User: What is the target, and where does the binder sit on it?
Target sequence: MATYKILYWQEVPSQIRAEDGEDEITLPMPPKFMERIDQLATQRGLHGSDDYLAQWRWSDEEEREGSAQEVAEAVKAELESNCP
Starting nanobody: DVQLVESGGGLVQPGGSLRLSCAASGDIFIILIMGWYRQAPGKQRELVATISLFGRTNYADSVKGRFTISRDNAKNTVYLQMNSLRPEDTAVYYCNAVILNRSGEVLKYWGQGTLVTVSS

Predicted structure:
């Protein structure tokens, strides 16, 4: 049993954090997600450090069966499948 | 923690050039945005230029065409090439970065500043 949460910039996921009492795993999304964040920040005029910083948020924690590593990988795969 | 250290400031004549550098060190996973701000005596700090992780840039109107921001991600360093300098560019220049650390926190950091004086 692991808990996990996702770090977002507005609607775009950037990484998954998962914990299971043994390990704490941080798993980044593929580079195209960060590239999308850069693109959206530019398009939406969020260039100043304060405006840009304010868009980062963690999701609520959720539980899932498996190790921290297994859960992080599964969540990453699901997030990847939702992105064109 | 993270430290930003600026260098390259100094005294230069109008029309001259300077190159500023700012190196970041410490608890860094990814530097998301780097930038330069400046503050002249008696004035508020203003944005000069920013550069994102993938190289997207933004400039204040007052410096467009004269200043160029760039970054070297391997060295965690941002540069500001300042050409055609004018007396009104005289200010303390501050490096700024928004950084994702290894604990998953996204935080803003400032350097100590480097003085640029443009005077005959």
């Amino acid at each position: 049993m692991a808990t996990y949460k996702i770090l977002y910039w507005q609607e775009v996921p950037s990484q998954i954090r998962a914990e299971d009492g043994e390990d704490e795993i941080t798993l980044p999304m593929p580079p195209k997600f960060m590239e999308r964040i850069d693109q959206l920040a530019t398009q939406r005029g969020l260039h100043g450090s304060d405006d840009y910083l304010a868009q980062w948020r963690w999701s609520d924690e959720e539980e899932r069966e498996g190790s921290a590593q297994e859960v992080a990988e599964a969540v990453k795969a699901e997030l990847e499948s939702n992105c064109p | 923690d993270v430290q930003l250290v600026e260098s390259g400031g100094g005294l230069v004549q109008p029309g001259g050039s300077l190159r500023l550098s700012c190196a970041a060190s410490g608890d860094i996973f990814i530097i998301l945005i780097m930038g330069w701000y400046r503050q002249a005596p008696g004035k508020q700090r203003e944005l000069v230029a920013t550069i994102s992780l993938f190289g997207r840039t933004n400039y204040a109107d007052s410096v467009k065409g004269r200043f160029t921001i760039s970054r070297d991600n391997a060295k965690n360093t941002v540069y500001l090439q300042m050409n055609s300098l004018r007396p009104e560019d005289t200010a303390v220049y501050y490096c700024n970065a928004v950084i994702l650390n290894r604990s998953g926190e996204v935080l803003k950091y400032w350097g100590q500043g480097t003085l640029v004086t443009v005077s005959s």

Reply: The target is a bacterial virulence factor domain-containing protein, possibly just one domain of it. Its site includes helical residues such as M34, D38, S49, D50, Y52 and L53, the loop residues H47 and G48, and strand residues such as R17, W56 and W58. The nanobody meets it with all three CDR loops and some framework. Numbering runs sequentially along each chain, without an antibody scheme.

All structures here are computer models, and every binding outcome is a prediction drawn from them, not a measurement.

User: What would you expect from mutating the binder's S to R at position 103?

Reply: Expect roughly unchanged binding. This CDR3 residue hydrogen bonds to target R17 through its backbone, which serine and arginine do equally well. The starting design remains the parent sequence.

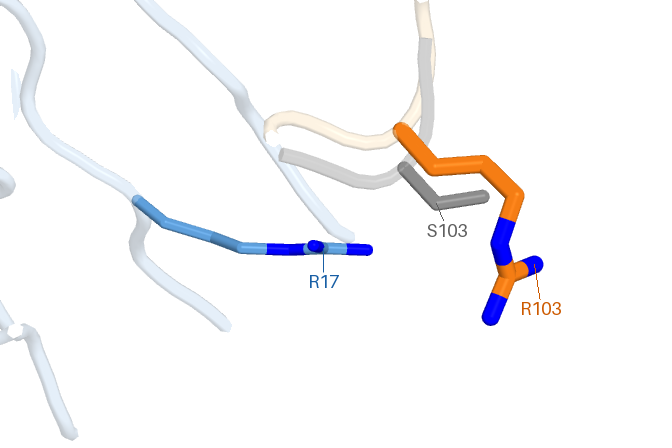
S to R at position 103 beside target R17, with the old side chain gray, the new one orange and target residues blue. Throughout, dashed lines are the polar contacts of just the one model drawn; only those that persist from model to model count as bonds in the text.

User: Does T to L at position 50, with F to A at position 54, cost any binding?

Reply: Yes, the predicted loss is large. In CDR2, F54 lies against target M34, E35 and D38 and makes a backbone hydrogen bond to D38, whereas alanine keeps only the E35 contact. Binder position 50 goes from grazing target H47 to resting on G48. Losing the ring is a plausible cause, but the two mutations are not separated.

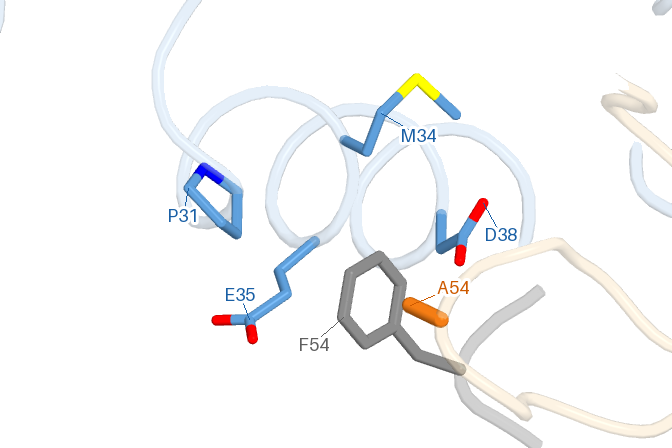
F to A at position 54, with target P31, M34, E35 and D38.

User: Would swapping the parent sequence for the variant with K to H at position 108 improve binding?

Reply: No, it is predicted to be a major setback. K108 in CDR3 touches target S49 and forms a salt bridge with D50. Histidine hydrogen bonds to both and reaches L53, so the contacts alone do not explain the drop. Its short, rigid ring may fit less comfortably than a flexible chain.

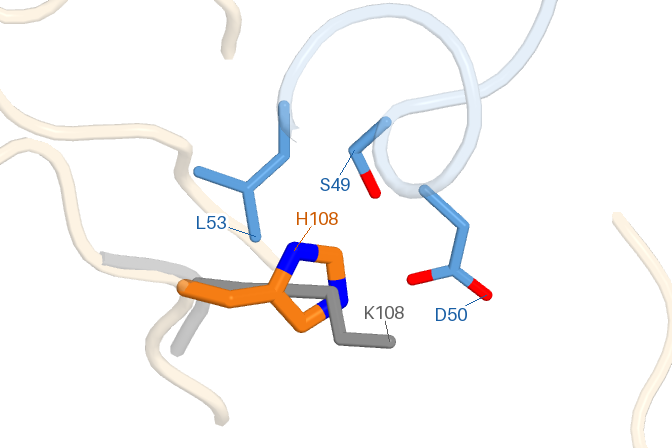
K to H at position 108, near target S49, D50 and L53.

User: What should I expect from V to Y at position 98 plus V to F at position 106?

Reply: Much weaker binding, likely. In the parent sequence, these CDR3 valines sit snugly on the target, V98 against S49 and Y52, and V106 against L53 and W56. The variant cannot be placed reliably, so its contacts are unknown. Two aromatic rings may be too bulky here.

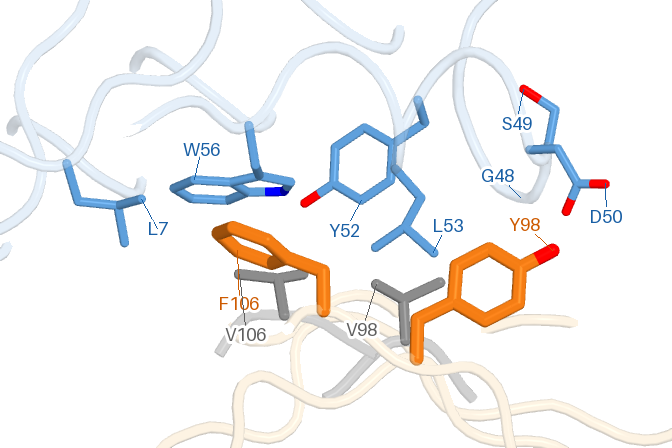
V to Y at position 98 and V to F at position 106, with target S49, Y52, L53, W56 and neighbors.

User: Is there a binding cost to T to H at position 50 with S to E at position 52?

Reply: Yes, a heavy one is predicted. Binder S52 hydrogen bonds to target D38, and glutamate instead puts a negative charge beside that aspartate, which probably repels it. Binder H50 finds no stable contact. The nanobody shifts, and its framework Y37 loses both hydrogen bonds to target S49.

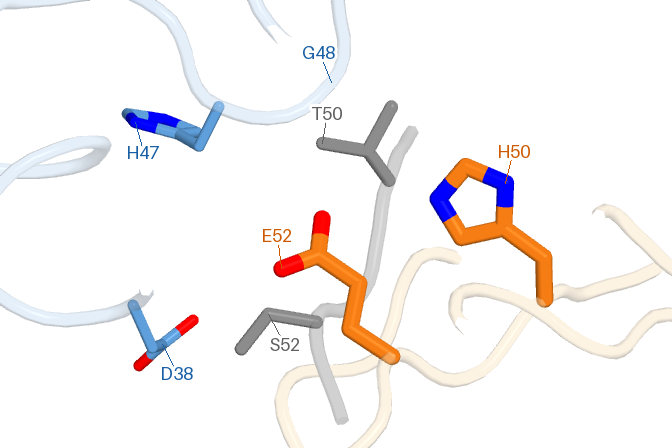
T to H at position 50 and S to E at position 52, with target D38, H47 and G48.

User: Would L to I at position 32 and N to S at position 96 improve on the parent sequence?

Reply: No, the models indicate a severe setback. In CDR1, isoleucine keeps leucine's contacts with target Y52 and W56 and adds M34. In CDR3, serine loses asparagine's hydrogen bond to target S49, perhaps because it is too short. Binder F54 also lets go of target D38, and either mutation could be responsible.

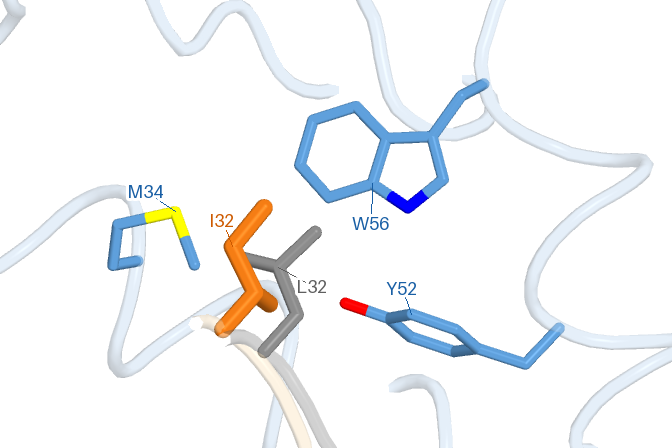
L to I at position 32, among target M34, Y52 and W56.

User: What would you expect with L to H at position 32 and F to Y at position 54?

Reply: Expect weaker binding. Binder Y54 keeps the phenylalanine's contacts, while H32 still meets target Y52 and W56 and adds M34. Contacts do not account for the decline, though a polar ring may be a poor match for those largely hydrophobic neighbors.

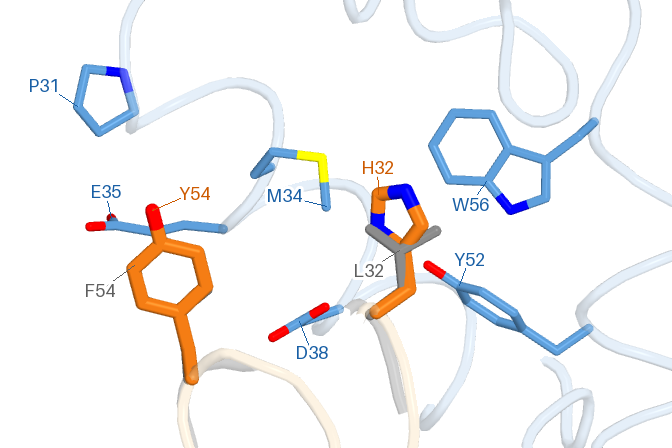
L to H at position 32 and F to Y at position 54, with target M34, E35, D38, Y52 and W56.

User: Do we give up binding with F to Y at position 29 and K to M at position 108?

Reply: No, this variant is predicted to gain binding, and it becomes the parent sequence. In CDR1, Y29 only brushes target P28, where phenylalanine sat more closely. Binder M108 gives up the salt bridge but lies against target S49 and D50. That charge pair therefore seems dispensable, and a flexible, uncharged chain may suit the spot, although neither mutation can be credited alone.

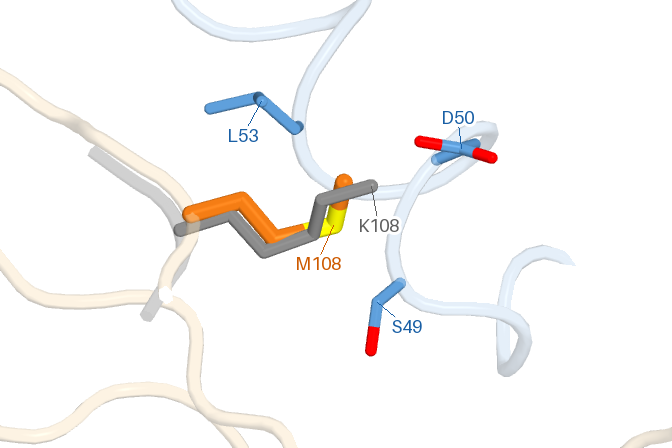
K to M at position 108, beside target S49, D50 and L53.

User: Would switching to T to P at position 50 and V to Y at position 98 be an improvement?

Reply: No, a large setback is predicted. In this parent sequence, T50 hydrogen bonds to the backbone of target H47, which proline cannot do. Binder Y98 keeps target Y52 and L53 but loses S49, and binder Y37 loses its hydrogen bonds to that serine too. The larger ring may be prying this region apart.

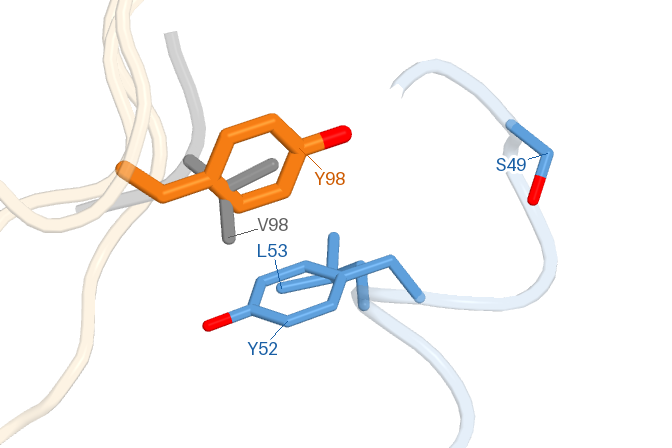
V to Y at position 98, with target S49, Y52 and L53.

User: What do you expect from S to L at position 52?

Reply: Stronger binding, probably. The binder trades a hydrogen bond to target D38 for leucine's packing against both D38 and the target's Y52. Binder L100 also picks up target L7. Filling this space with a nonpolar side chain appears to be worth more than the hydrogen bond, and the mutation joins the parent sequence.

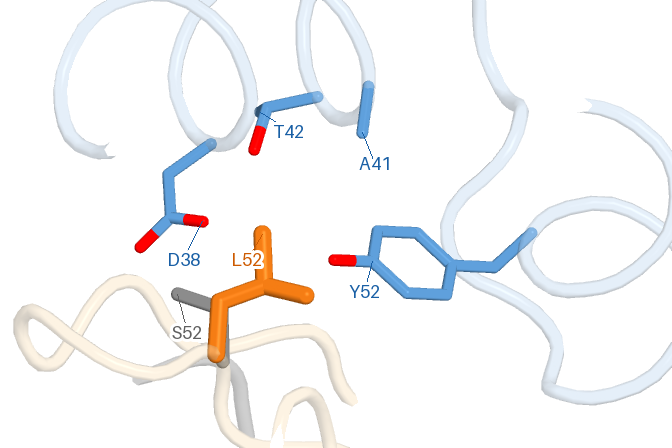
S to L at position 52, with target D38, A41, T42 and Y52.

User: Does F to Y at position 54 cost anything on its own?

Reply: No, predicted binding holds, and the parent sequence stays. Both rings cover target M34, E35 and D38, with the same backbone hydrogen bond to D38. This points to binder H32 as the likelier problem in the earlier pairing, although the parent sequence has changed since.

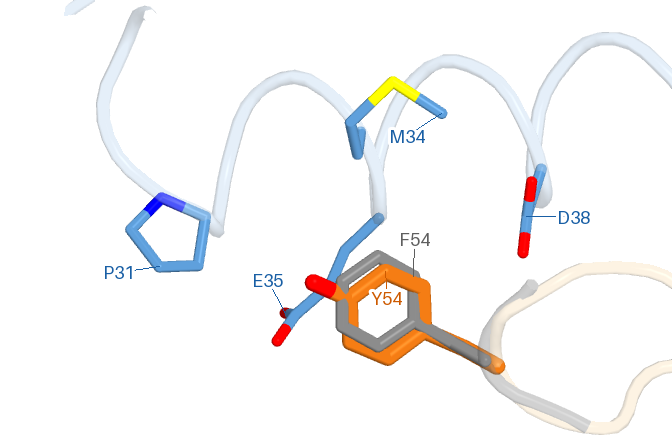
F to Y at position 54, against target P31, M34, E35 and D38.

User: Would the variant with L to T at position 32 and R to Y at position 56 be a step up?

Reply: No, it is modeled as a lateral change and is not kept. The smaller T32 retains target Y52 but loses W56. In CDR2, binder Y56 preserves arginine's contacts with target D38 and Q39 and adds T42. A loss and a gain may cancel, or both may matter little.

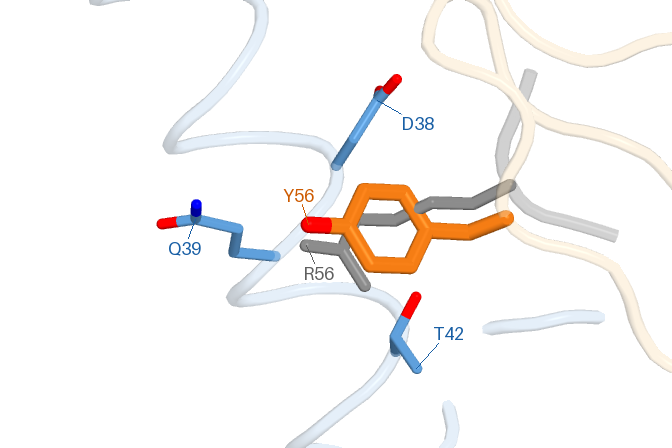
R to Y at position 56, with target D38, Q39 and T42.

User: What would you expect from V to W at position 98 and V to M at position 106?

Reply: Expect far weaker binding. Binder W98 keeps only target L53, losing S49 and Y52, while M106 loses target W56 and hardly reaches L53. Binder Y37 again parts from target S49. As with tyrosine at position 98, crowding is a reasonable inference.

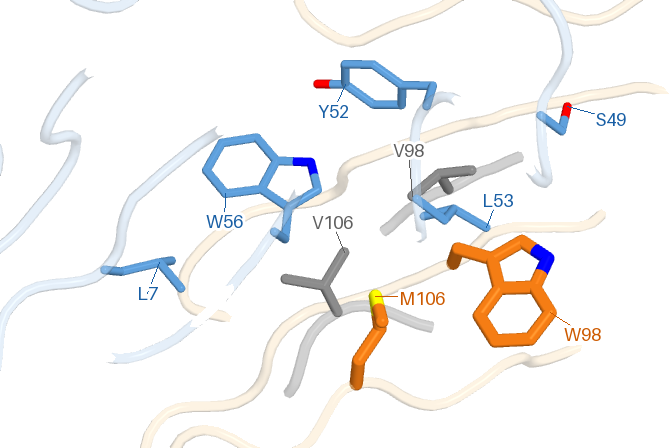
V to W at position 98 and V to M at position 106, with target L7, S49, Y52, L53 and W56.

User: Is any binding lost with I to L at position 33 and S to R at position 103?

Reply: No, a gain is predicted, and both mutations enter the parent sequence. In CDR1, leucine stays on target Y52 and exchanges isoleucine's H47 contact for S49. Binder R103 keeps the backbone hydrogen bond to target R17. Since that arginine alone made little difference earlier, leucine's shape is the likelier source, though it is not tested separately.

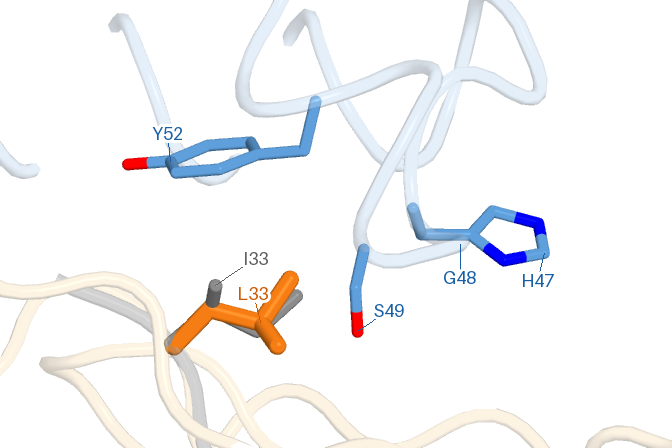
I to L at position 33, with target H47, G48, S49 and Y52.

User: Would moving to T to G at position 50 and G to S at position 104 improve things?

Reply: No, the prediction is a sideways move, so the parent sequence stands. Binder G50 loses the hydrogen bond to target H47, as does binder N58. In CDR3, S104 replaces glycine's backbone hydrogen bond to target W58 with packing there, and hydrogen bonds to Q15 and R17. These changes may offset each other.

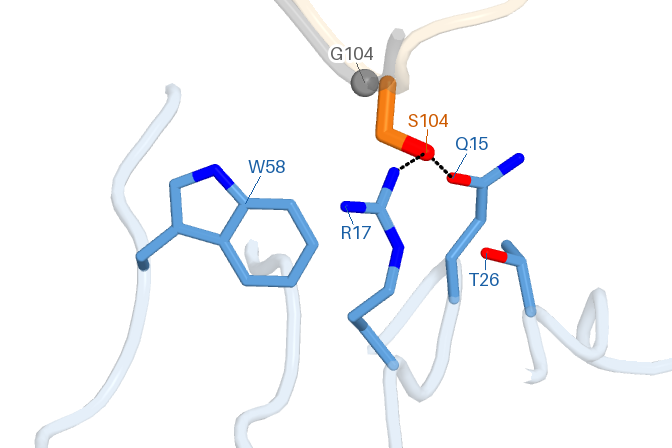
G to S at position 104, with target Q15, R17, T26 and W58.

User: What should I expect from R to Q at position 103 with V to F at position 106?

Reply: Much weaker binding, likely. Binder Q103 loses the backbone hydrogen bond to target R17. F106 keeps target L53 and W56 and adds L7, yet extra contact need not mean a better fit. Since both serine and arginine support that backbone bond, the bulky ring may be displacing the loop.

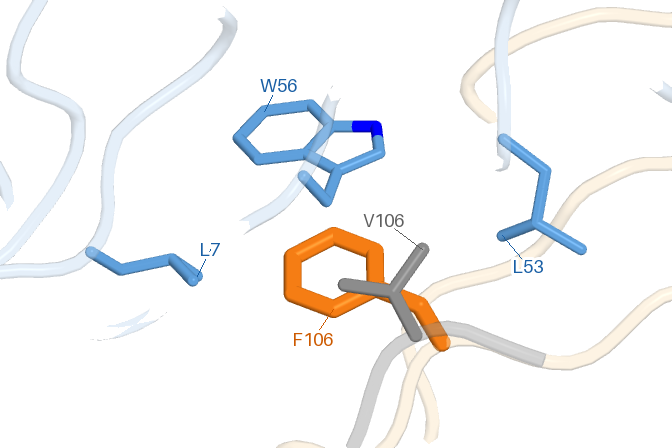
V to F at position 106, with target L7, L53 and W56.

User: Do L to T at position 33 and L to N at position 52 cost any binding?

Reply: Yes, the computed loss is large. Binder T33 keeps target Y52 but loses S49. Binder N52 hydrogen bonds to target D38 and touches M34, but leaves Y52. The nanobody shifts, moving its Y37 from target S49 to G48. Replacing both leucines with polar residues probably weakens the hydrophobic cluster around the target's Y52.

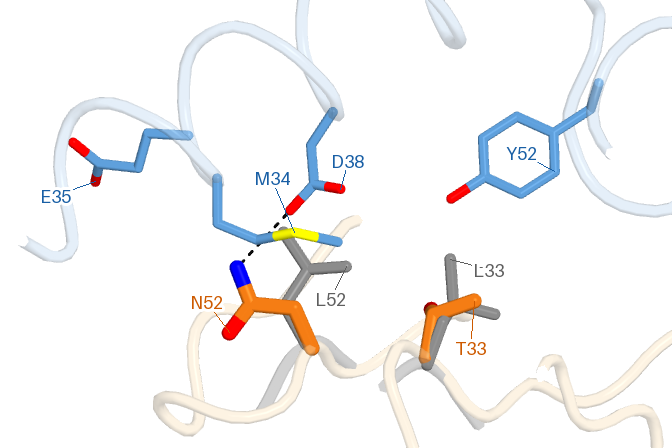
L to T at position 33 and L to N at position 52, with the old binder overlaid on the new pose beside target M34, E35, D38 and Y52.

User: Which design comes out best overall?

Reply: The one carrying Y29, L33, L52, R103 and M108. It is predicted to bind far better than the start, with a confidently modeled interface.
Final sequence: DVQLVESGGGLVQPGGSLRLSCAASGDIYIILLMGWYRQAPGKQRELVATILLFGRTNYADSVKGRFTISRDNAKNTVYLQMNSLRPEDTAVYYCNAVILNRRGEVLMYWGQGTLVTVSS

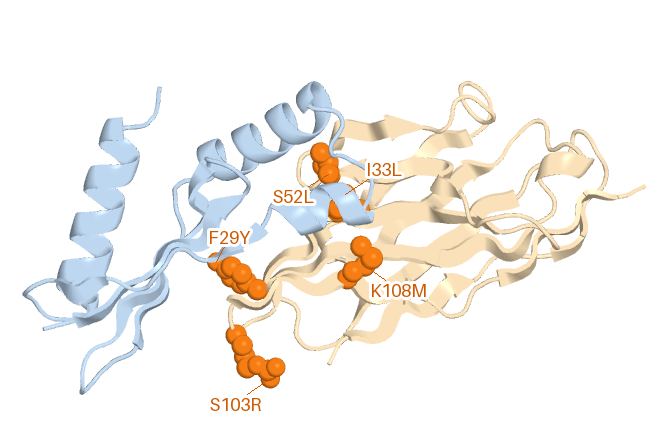
The final complex, with the target pale blue, the binder pale orange and side chains that differ from the start as orange spheres.

User: What does this target want from a binder?

Reply: The predictions favor moderately sized nonpolar side chains around target Y52, L53 and W56: leucines at binder positions 32, 33 and 52, and valines at 98 and 106. They also favor keeping binder Y37 and N96 hydrogen bonded to target S49, with a flexible chain such as methionine at 108 alongside.

Along target M34, E35 and D38, either F or Y suits binder position 54, with the backbones of 53 and 54 bonding to D38. Binder positions 50, 56 and 104 tolerate some change, at least in the pairs tried, and 103 accepts S or R.

They disfavor histidine at binder position 108. From paired mutations, they also caution against larger residues at 98 and 106, a negative charge at 52, polar replacements of both L33 and L52, and changes that pull binder Y37 away from target S49.